The target is a cupin type-2 domain-containing protein from Alphaproteobacteria.

Target sequence: MPKLDLAAIPQTNATGYPAPFDAPVQGRWYRRLAPAAGMTQLKASHVVLKPGAWSSQRHWHRDIDELLVMVSGEAVLVDDAGEQVIHPGDIIAWPAGVENGHHLQNRSDEDCVFVVAAAGDYESDGGEYPDIDMVFDPDGYARKDGTRYETDRIP

Starting minibinder: DDEGLSEAQKEAVREMAEAVLGTFPEVSEIEALRHLRALARAGATPEAFRKKTMRFVHSQQQQLDH

Predicted complex (target, then binder):
């Protein structure tokens, strides 16, 4: 059925961020839409940010385009140009390779909801987190001097 | 779809899927099984199987963490 039943799609607040960078995203609850729909060419998520939660650490992608649609509530977009409030119906696009670190923060006392879609070369992608000592590549998270953050291992 | 996998490959996929999904709650089960079956069909060595699976886990984290 092409209309997705959100209630049937698993929701999680999990993150791969090493401590302490995981703390601000604990209130970020998302559902992966693409696998639920059998889509393999596009990634997409339905995201609820609880009051105080961040969408991510502020970052940019080398090889991934991102498109975000605010559905309900409001959030603050933080990037190199400063801060701006994003309202329902607003659309944000971040082209791959533009080194403008970005994220959303829910500074309100209500949930906000958005849908984000992304596409590009995940096999080669990397990027940077301007506010913290972290970069990412296909092998995970590293410090800017190249040393790796420890990660959970498959048993 | 398990088509073309030996019994040993099916077992390796099952064991790795259980380990991945138990360790990384952010990983999609549907996508994990697709990934692991593709690696098994390609004849990955045990070391390559684990390494490429960790790269897949990182790509799952990328969707929201990046």
């Amino acid at each position: 059925m092409p209309k997705l039943d959100l209630a049937a799609i698993p929701q999680t607040n999990a993150t791969g961020y090493p401590a302490p960078f995981d703390a601000p995203v604990q209130g970020r609850w998302y559902r992966r839409l693409a696998p639920a729909a059998g889509m393999t060419q596009l990634k997409a998520s339905h995201v609820v940010l609880k009051p105080g939660a961040w969408s991510s650490q502020r970052h940019w992608h080398r090889d991934i385009d991102e498109l975000l649609v605010m559905v309900s509530g409001e959030a603050v977009l933080v990037d190199d140009a400063g801060e701006q409030v994003i309202h329902p119906g607003d659309i944000i696009a971040w082209p791959a390779g533009v080194e403008n670190g970005h994220h959303l923060q829910n500074r309100s006392d209500e949930d906000c909801v958005f849908v984000v879609a992304a596409a590009g070369d995940y096999e080669s992608d990397g990027g940077e987190y301007p506010d913290i000592d972290m970069v990412f590549d296909p092998d995970g998270y590293a410090r800017k001097d190249g040393t790796r953050y420890e990660t959970d291992r498959i048993p | 779809d398990d088509e073309g996998l030996s019994e040993a490959q099916k077992e390796a996929v099952r064991e790795m899927a259980e380990a991945v999904l138990g360790t990384f709650p952010e990983v999609s089960e549907i996508e994990a099984l697709r990934h692991l079956r593709a690696l098994a069909r390609a004849g990955a060595t045990p070391e390559a199987f684990r390494k490429k699976t960790m790269r897949f886990v990182h790509s799952q984290q990328q969707q929201l963490d990046h």

All structures and changes in binding described here were computed, not measured.

## Mutant 1: A19H/E31V

Versus the starting design, the first incumbent, A19H/E31V was predicted to be a far weaker binder. Ala19 had grazed the target's Ile154 and Pro155, while Glu31 had rested on target Pro35 and formed a salt bridge with Lys43. The mutant could not be placed reliably, and neither mutation could be blamed alone.

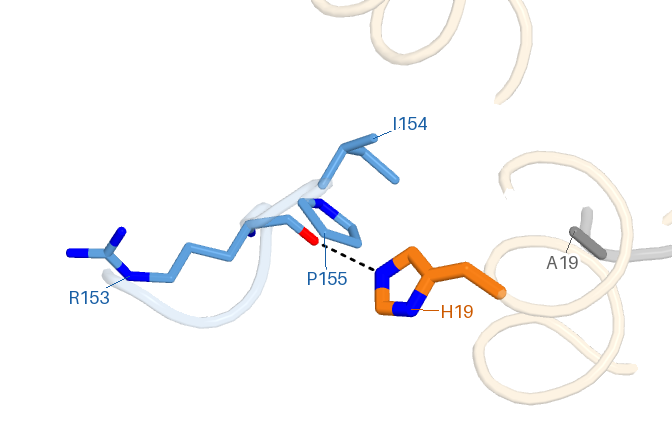
A19H beside target Arg153, Ile154 and Pro155, with the old side chain gray, the new one orange and target residues blue. Each close-up shows one of several predicted models, with close polar atoms joined by dashes; the description keeps to bonds found in a majority of the models.

## Mutant 2: L64F

Here was the deal with L64F: it bound about the same in the model. Phe64, in helix 3, kept leucine's backbone hydrogen bond to target Arg28 and its contact with Tyr30, while its packing shifted from Arg28 to Arg32. Either large hydrophobic residue seemed to fit, and the incumbent stayed.

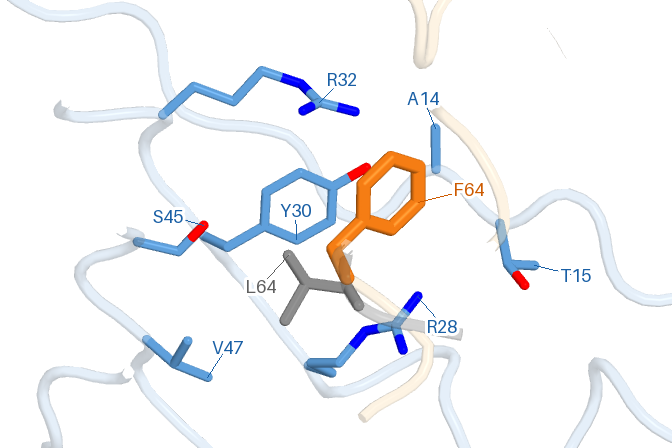
L64F with target Arg28, Tyr30 and Arg32.

## Mutant 3: E31K

Checked in silico, E31K looked like a major downgrade. It replaced the helix 2 glutamate that paired with target Lys43, and no dependable complex emerged. Putting a positive charge near that lysine probably turned attraction into repulsion.

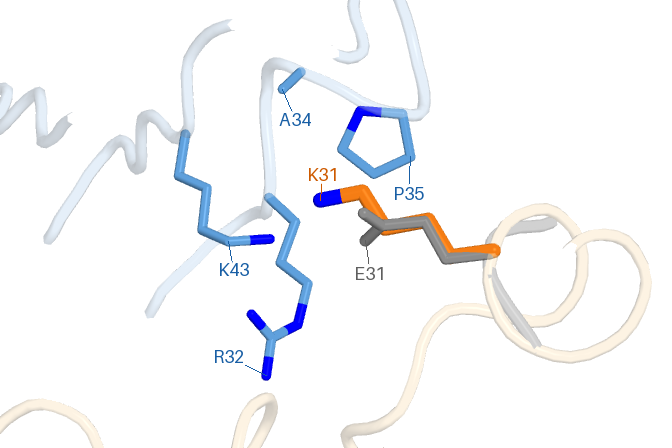
E31K laid onto the earlier design's pose, with target Arg32, Pro35 and Lys43.

## Mutant 4: M16I/P25M

M16I/P25M, predicted call: much worse. Met16 in helix 1 had leaned on target Ile154, and Pro25 in the following loop on target Ala14. The mutant's position was too uncertain to read contacts from. Branching within the helix or losing the proline's rigidity could each have hurt.

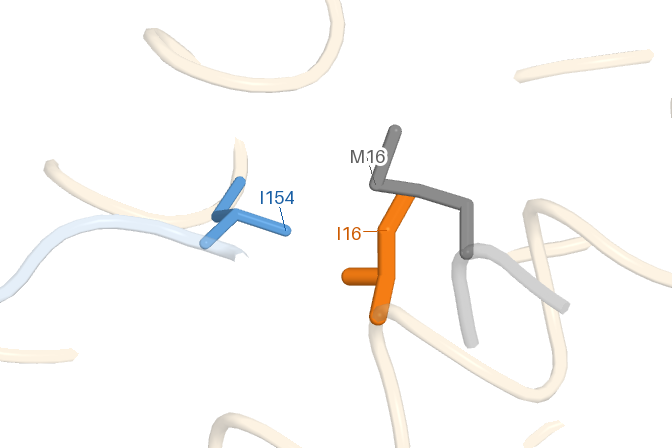
M16I laid onto the earlier design's pose, beside target Ile154.

## Mutant 5: A19S/R55S

The thing to know about A19S/R55S was that it weakened the predicted interaction. Ser19 skimmed target Ile154 and Pro155 much as alanine had. Ser55 only brushed target Pro138, giving up arginine's salt bridge to Asp139, and binder Glu31 also lost its bridge to target Lys43. The missing charge pairs were a plausible cause, though the mutations were not tested separately.

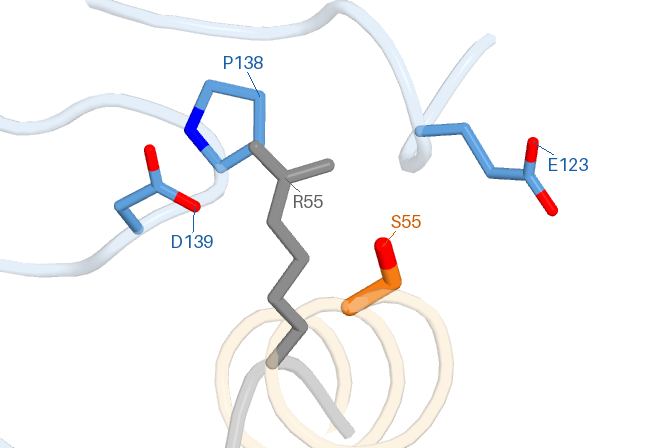
R55S with target Glu123, Pro138 and Asp139.

## Mutant 6: Q63T

Against the incumbent, Q63T was probably the weaker binder. Gln63 in helix 3 had hydrogen-bonded to target Arg32 and lain against Lys43. Threonine hardly reached target Arg32 and Ser45, and binder Glu31 lost its salt bridge. The position apparently needed glutamine's length as well as its polarity.

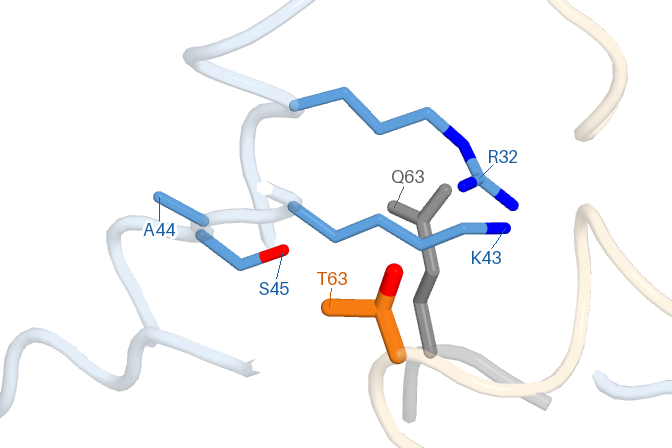
Q63T with target Arg32, Lys43 and Ser45.

## Mutant 7: M54Y/R55Y

With M54Y/R55Y, the deal was far worse predicted binding. Met54 had nestled against target Ile154, and Arg55 had paired with target Asp139. No trustworthy pose was found. Adjacent aromatic rings may have crowded this stretch of helix 3, besides removing its charge pair.

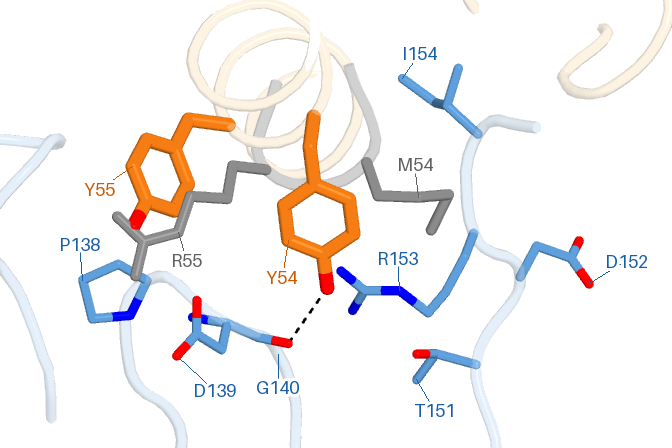
M54Y/R55Y with target Pro138, Asp139 and Ile154.

## Mutant 8: A19Y/P25F

Run in silico, A19Y/P25F looked like a downgrade. Tyr19 made fuller contact with target Ile154 and Pro155 than alanine had, and Phe25 still met Ala14. However, binder Val20, Glu26 and Ile30 lost their respective contacts with target Ile154, Ala14 and Pro35. The added bulk may have displaced more useful packing than it supplied.

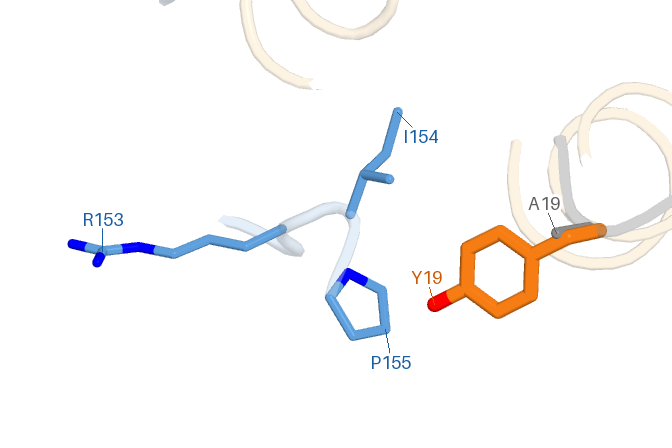
A19Y with target Arg153, Ile154 and Pro155, the old binder laid onto the new pose.

## Mutant 9: R34A

R34A, computed call: no real difference. Arg34 in helix 2 had rested against target Thr40, whereas alanine made no lasting contact. That interaction seemed dispensable, but with nothing gained, the incumbent stayed.

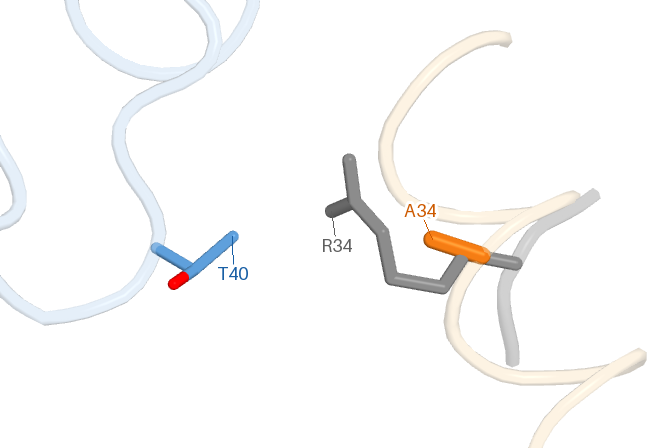
R34A beside target Thr40.

## Mutant 10: V20L

The point about V20L was that it left predicted binding essentially alone. Leucine touched target Ile154 more lightly than valine had. Binder Met16 lost its packing and Arg50 its hydrogen bond to that residue, while binder Arg55 picked up target Pro138. A larger hydrophobic side chain seemed tolerable in this helix 1 position, but was not kept.

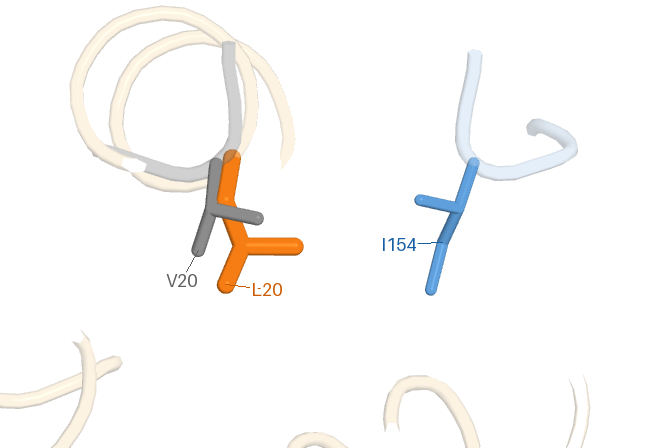
V20L beside target Ile154.

## Mutant 11: S28D

Compared with the incumbent, S28D was probably the stronger binder. Ser28, in the loop before helix 2, had contacted target Pro35; aspartate kept that contact and added Arg32. A negative charge likely suited the nearby arginine, although no salt bridge appeared. This mutant became the incumbent.

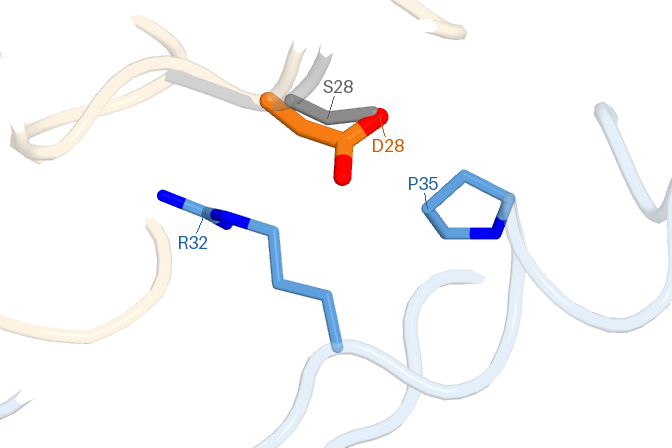
S28D with target Arg32 and Pro35.

## Mutant 12: V20S

Here was the deal with V20S, made on the S28D background: modelled binding was far worse. Serine scarcely met target Ile154, valine's packing partner. Since leucine had been tolerated with similarly light contact, the likelier problem was lost hydrophobicity, whether at the interface or within the binder's own fold.

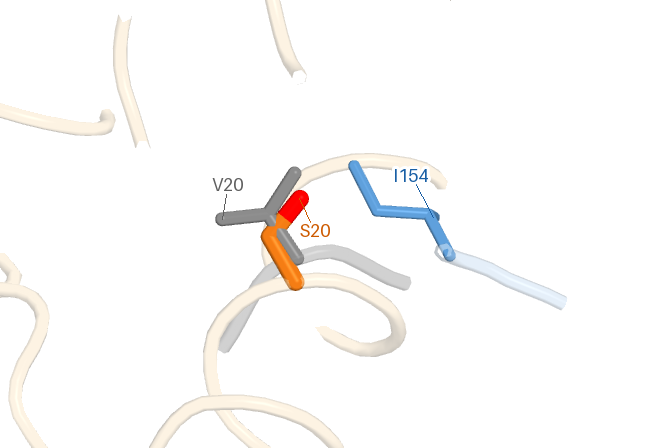
V20S beside target Ile154.

## Mutant 13: I30E

Checked computationally, I30E looked like a severe downgrade. Ile30 in helix 2 had sat against target Pro35, but glutamate found no stable partner. Binder Asp28 also lost target Arg32, and binder Glu31 its bridge to Lys43. Even near these basic residues, the proline ring apparently favored a nonpolar neighbor at this position.

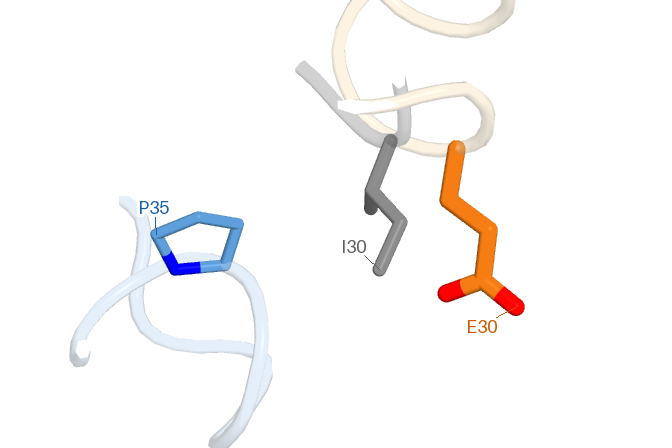
I30E beside target Pro35.

## Mutant 14: R34P

R34P, modelled call: worse. Proline gave up the contact with target Thr40, and binder Arg55 slipped off target Pro138. Alanine had shed the Thr40 contact harmlessly, so the cost probably came from proline distorting helix 2, as it lacks a backbone hydrogen-bond donor.

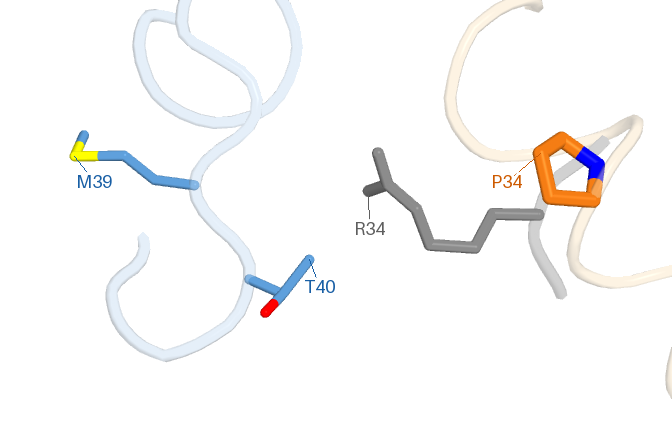
R34P with target Met39 and Thr40.

## Mutant 15: E31D/F49Y

The thing to know about E31D/F49Y was that it strengthened the predicted interaction. Asp31 stayed against target Pro35 but lost the salt bridge to Lys43. Position 49 in helix 3 made no persistent target contact with either ring, and binder Glu26 gained target Thr15. These contacts did not explain the improvement or show which mutation delivered it, but the bridge was evidently not essential. Both mutations joined S28D in the incumbent.

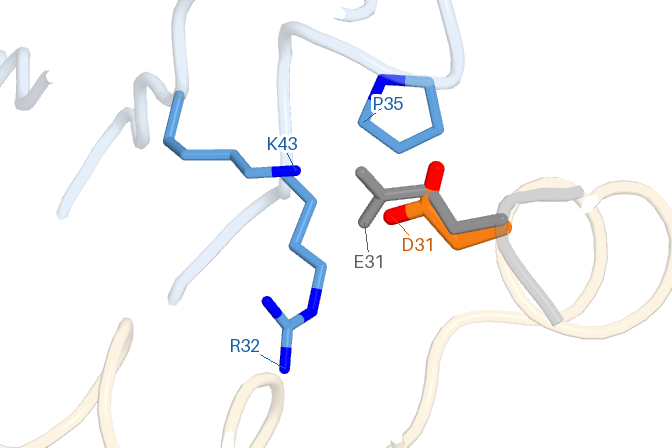
E31D with target Arg32, Pro35 and Lys43.

## Mutant 16: D65S

Versus that incumbent, D65S was probably the stronger binder. Asp65, in the C-terminal tail, had formed a salt bridge with target Arg28, hydrogen bonds with Thr15 and Tyr141, and bonds from its own backbone to Tyr17, His59 and Tyr129. Serine instead hydrogen-bonded to target Tyr17 and Tyr129 and sat against His59, while binder His66 gained a backbone hydrogen bond to target Ser55. A small, neutral hydroxyl may have fitted this aromatic pocket better than a charge that was costly to bury. The mutation was kept.

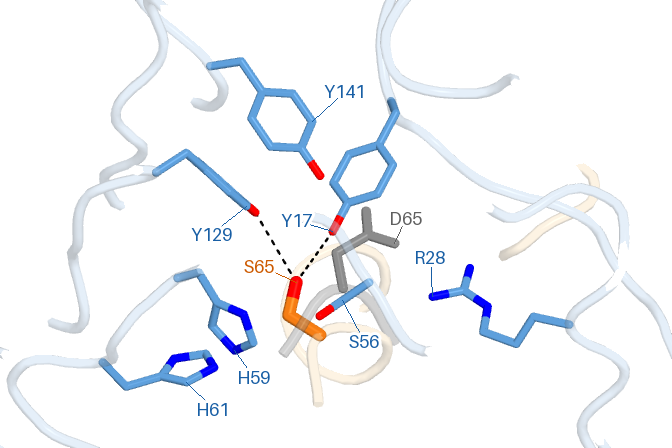
D65S with target Tyr17, Arg28, His59, Tyr129 and Tyr141.

## The resulting design

The overall best design carried S28D/E31D/F49Y/D65S. It had a confidently modelled interface and was predicted to bind far better than the start.

Final sequence: DDEGLSEAQKEAVREMAEAVLGTFPEVDEIDALRHLRALARAGATPEAYRKKTMRFVHSQQQQLSH

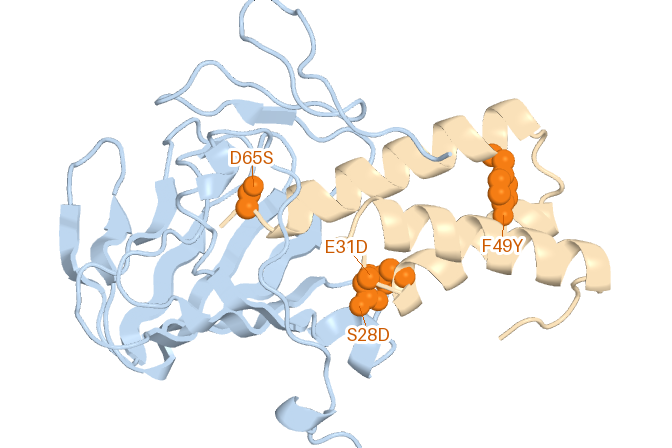
The final complex, with the target pale blue, the binder pale orange and the side chains that differ from the start as orange spheres.

## What this target wanted

The predictions favored hydrophobic cover for target Ile154, supplied by binder Met16, Met54 and valine or leucine at 20. Around target Arg32, Pro35 and Lys43, they favored acidic residues at binder positions 28 and 31, with nonpolar Ile30 between them.

Along helix 3, the preferred design retained Arg55 opposite target Asp139, the long, polar Gln63 for target Arg32, and a large hydrophobic residue at 64 against target Tyr30. In the tail, serine at 65 was favored over aspartate beside target Tyr17 and Tyr129.

The predictions argued against serine at binder position 20, glutamate at 30, lysine at 31, proline at 34 and threonine at 63. Bulkier residues at 19, 25, 54 and 55 also fared poorly, though only ever in paired mutations.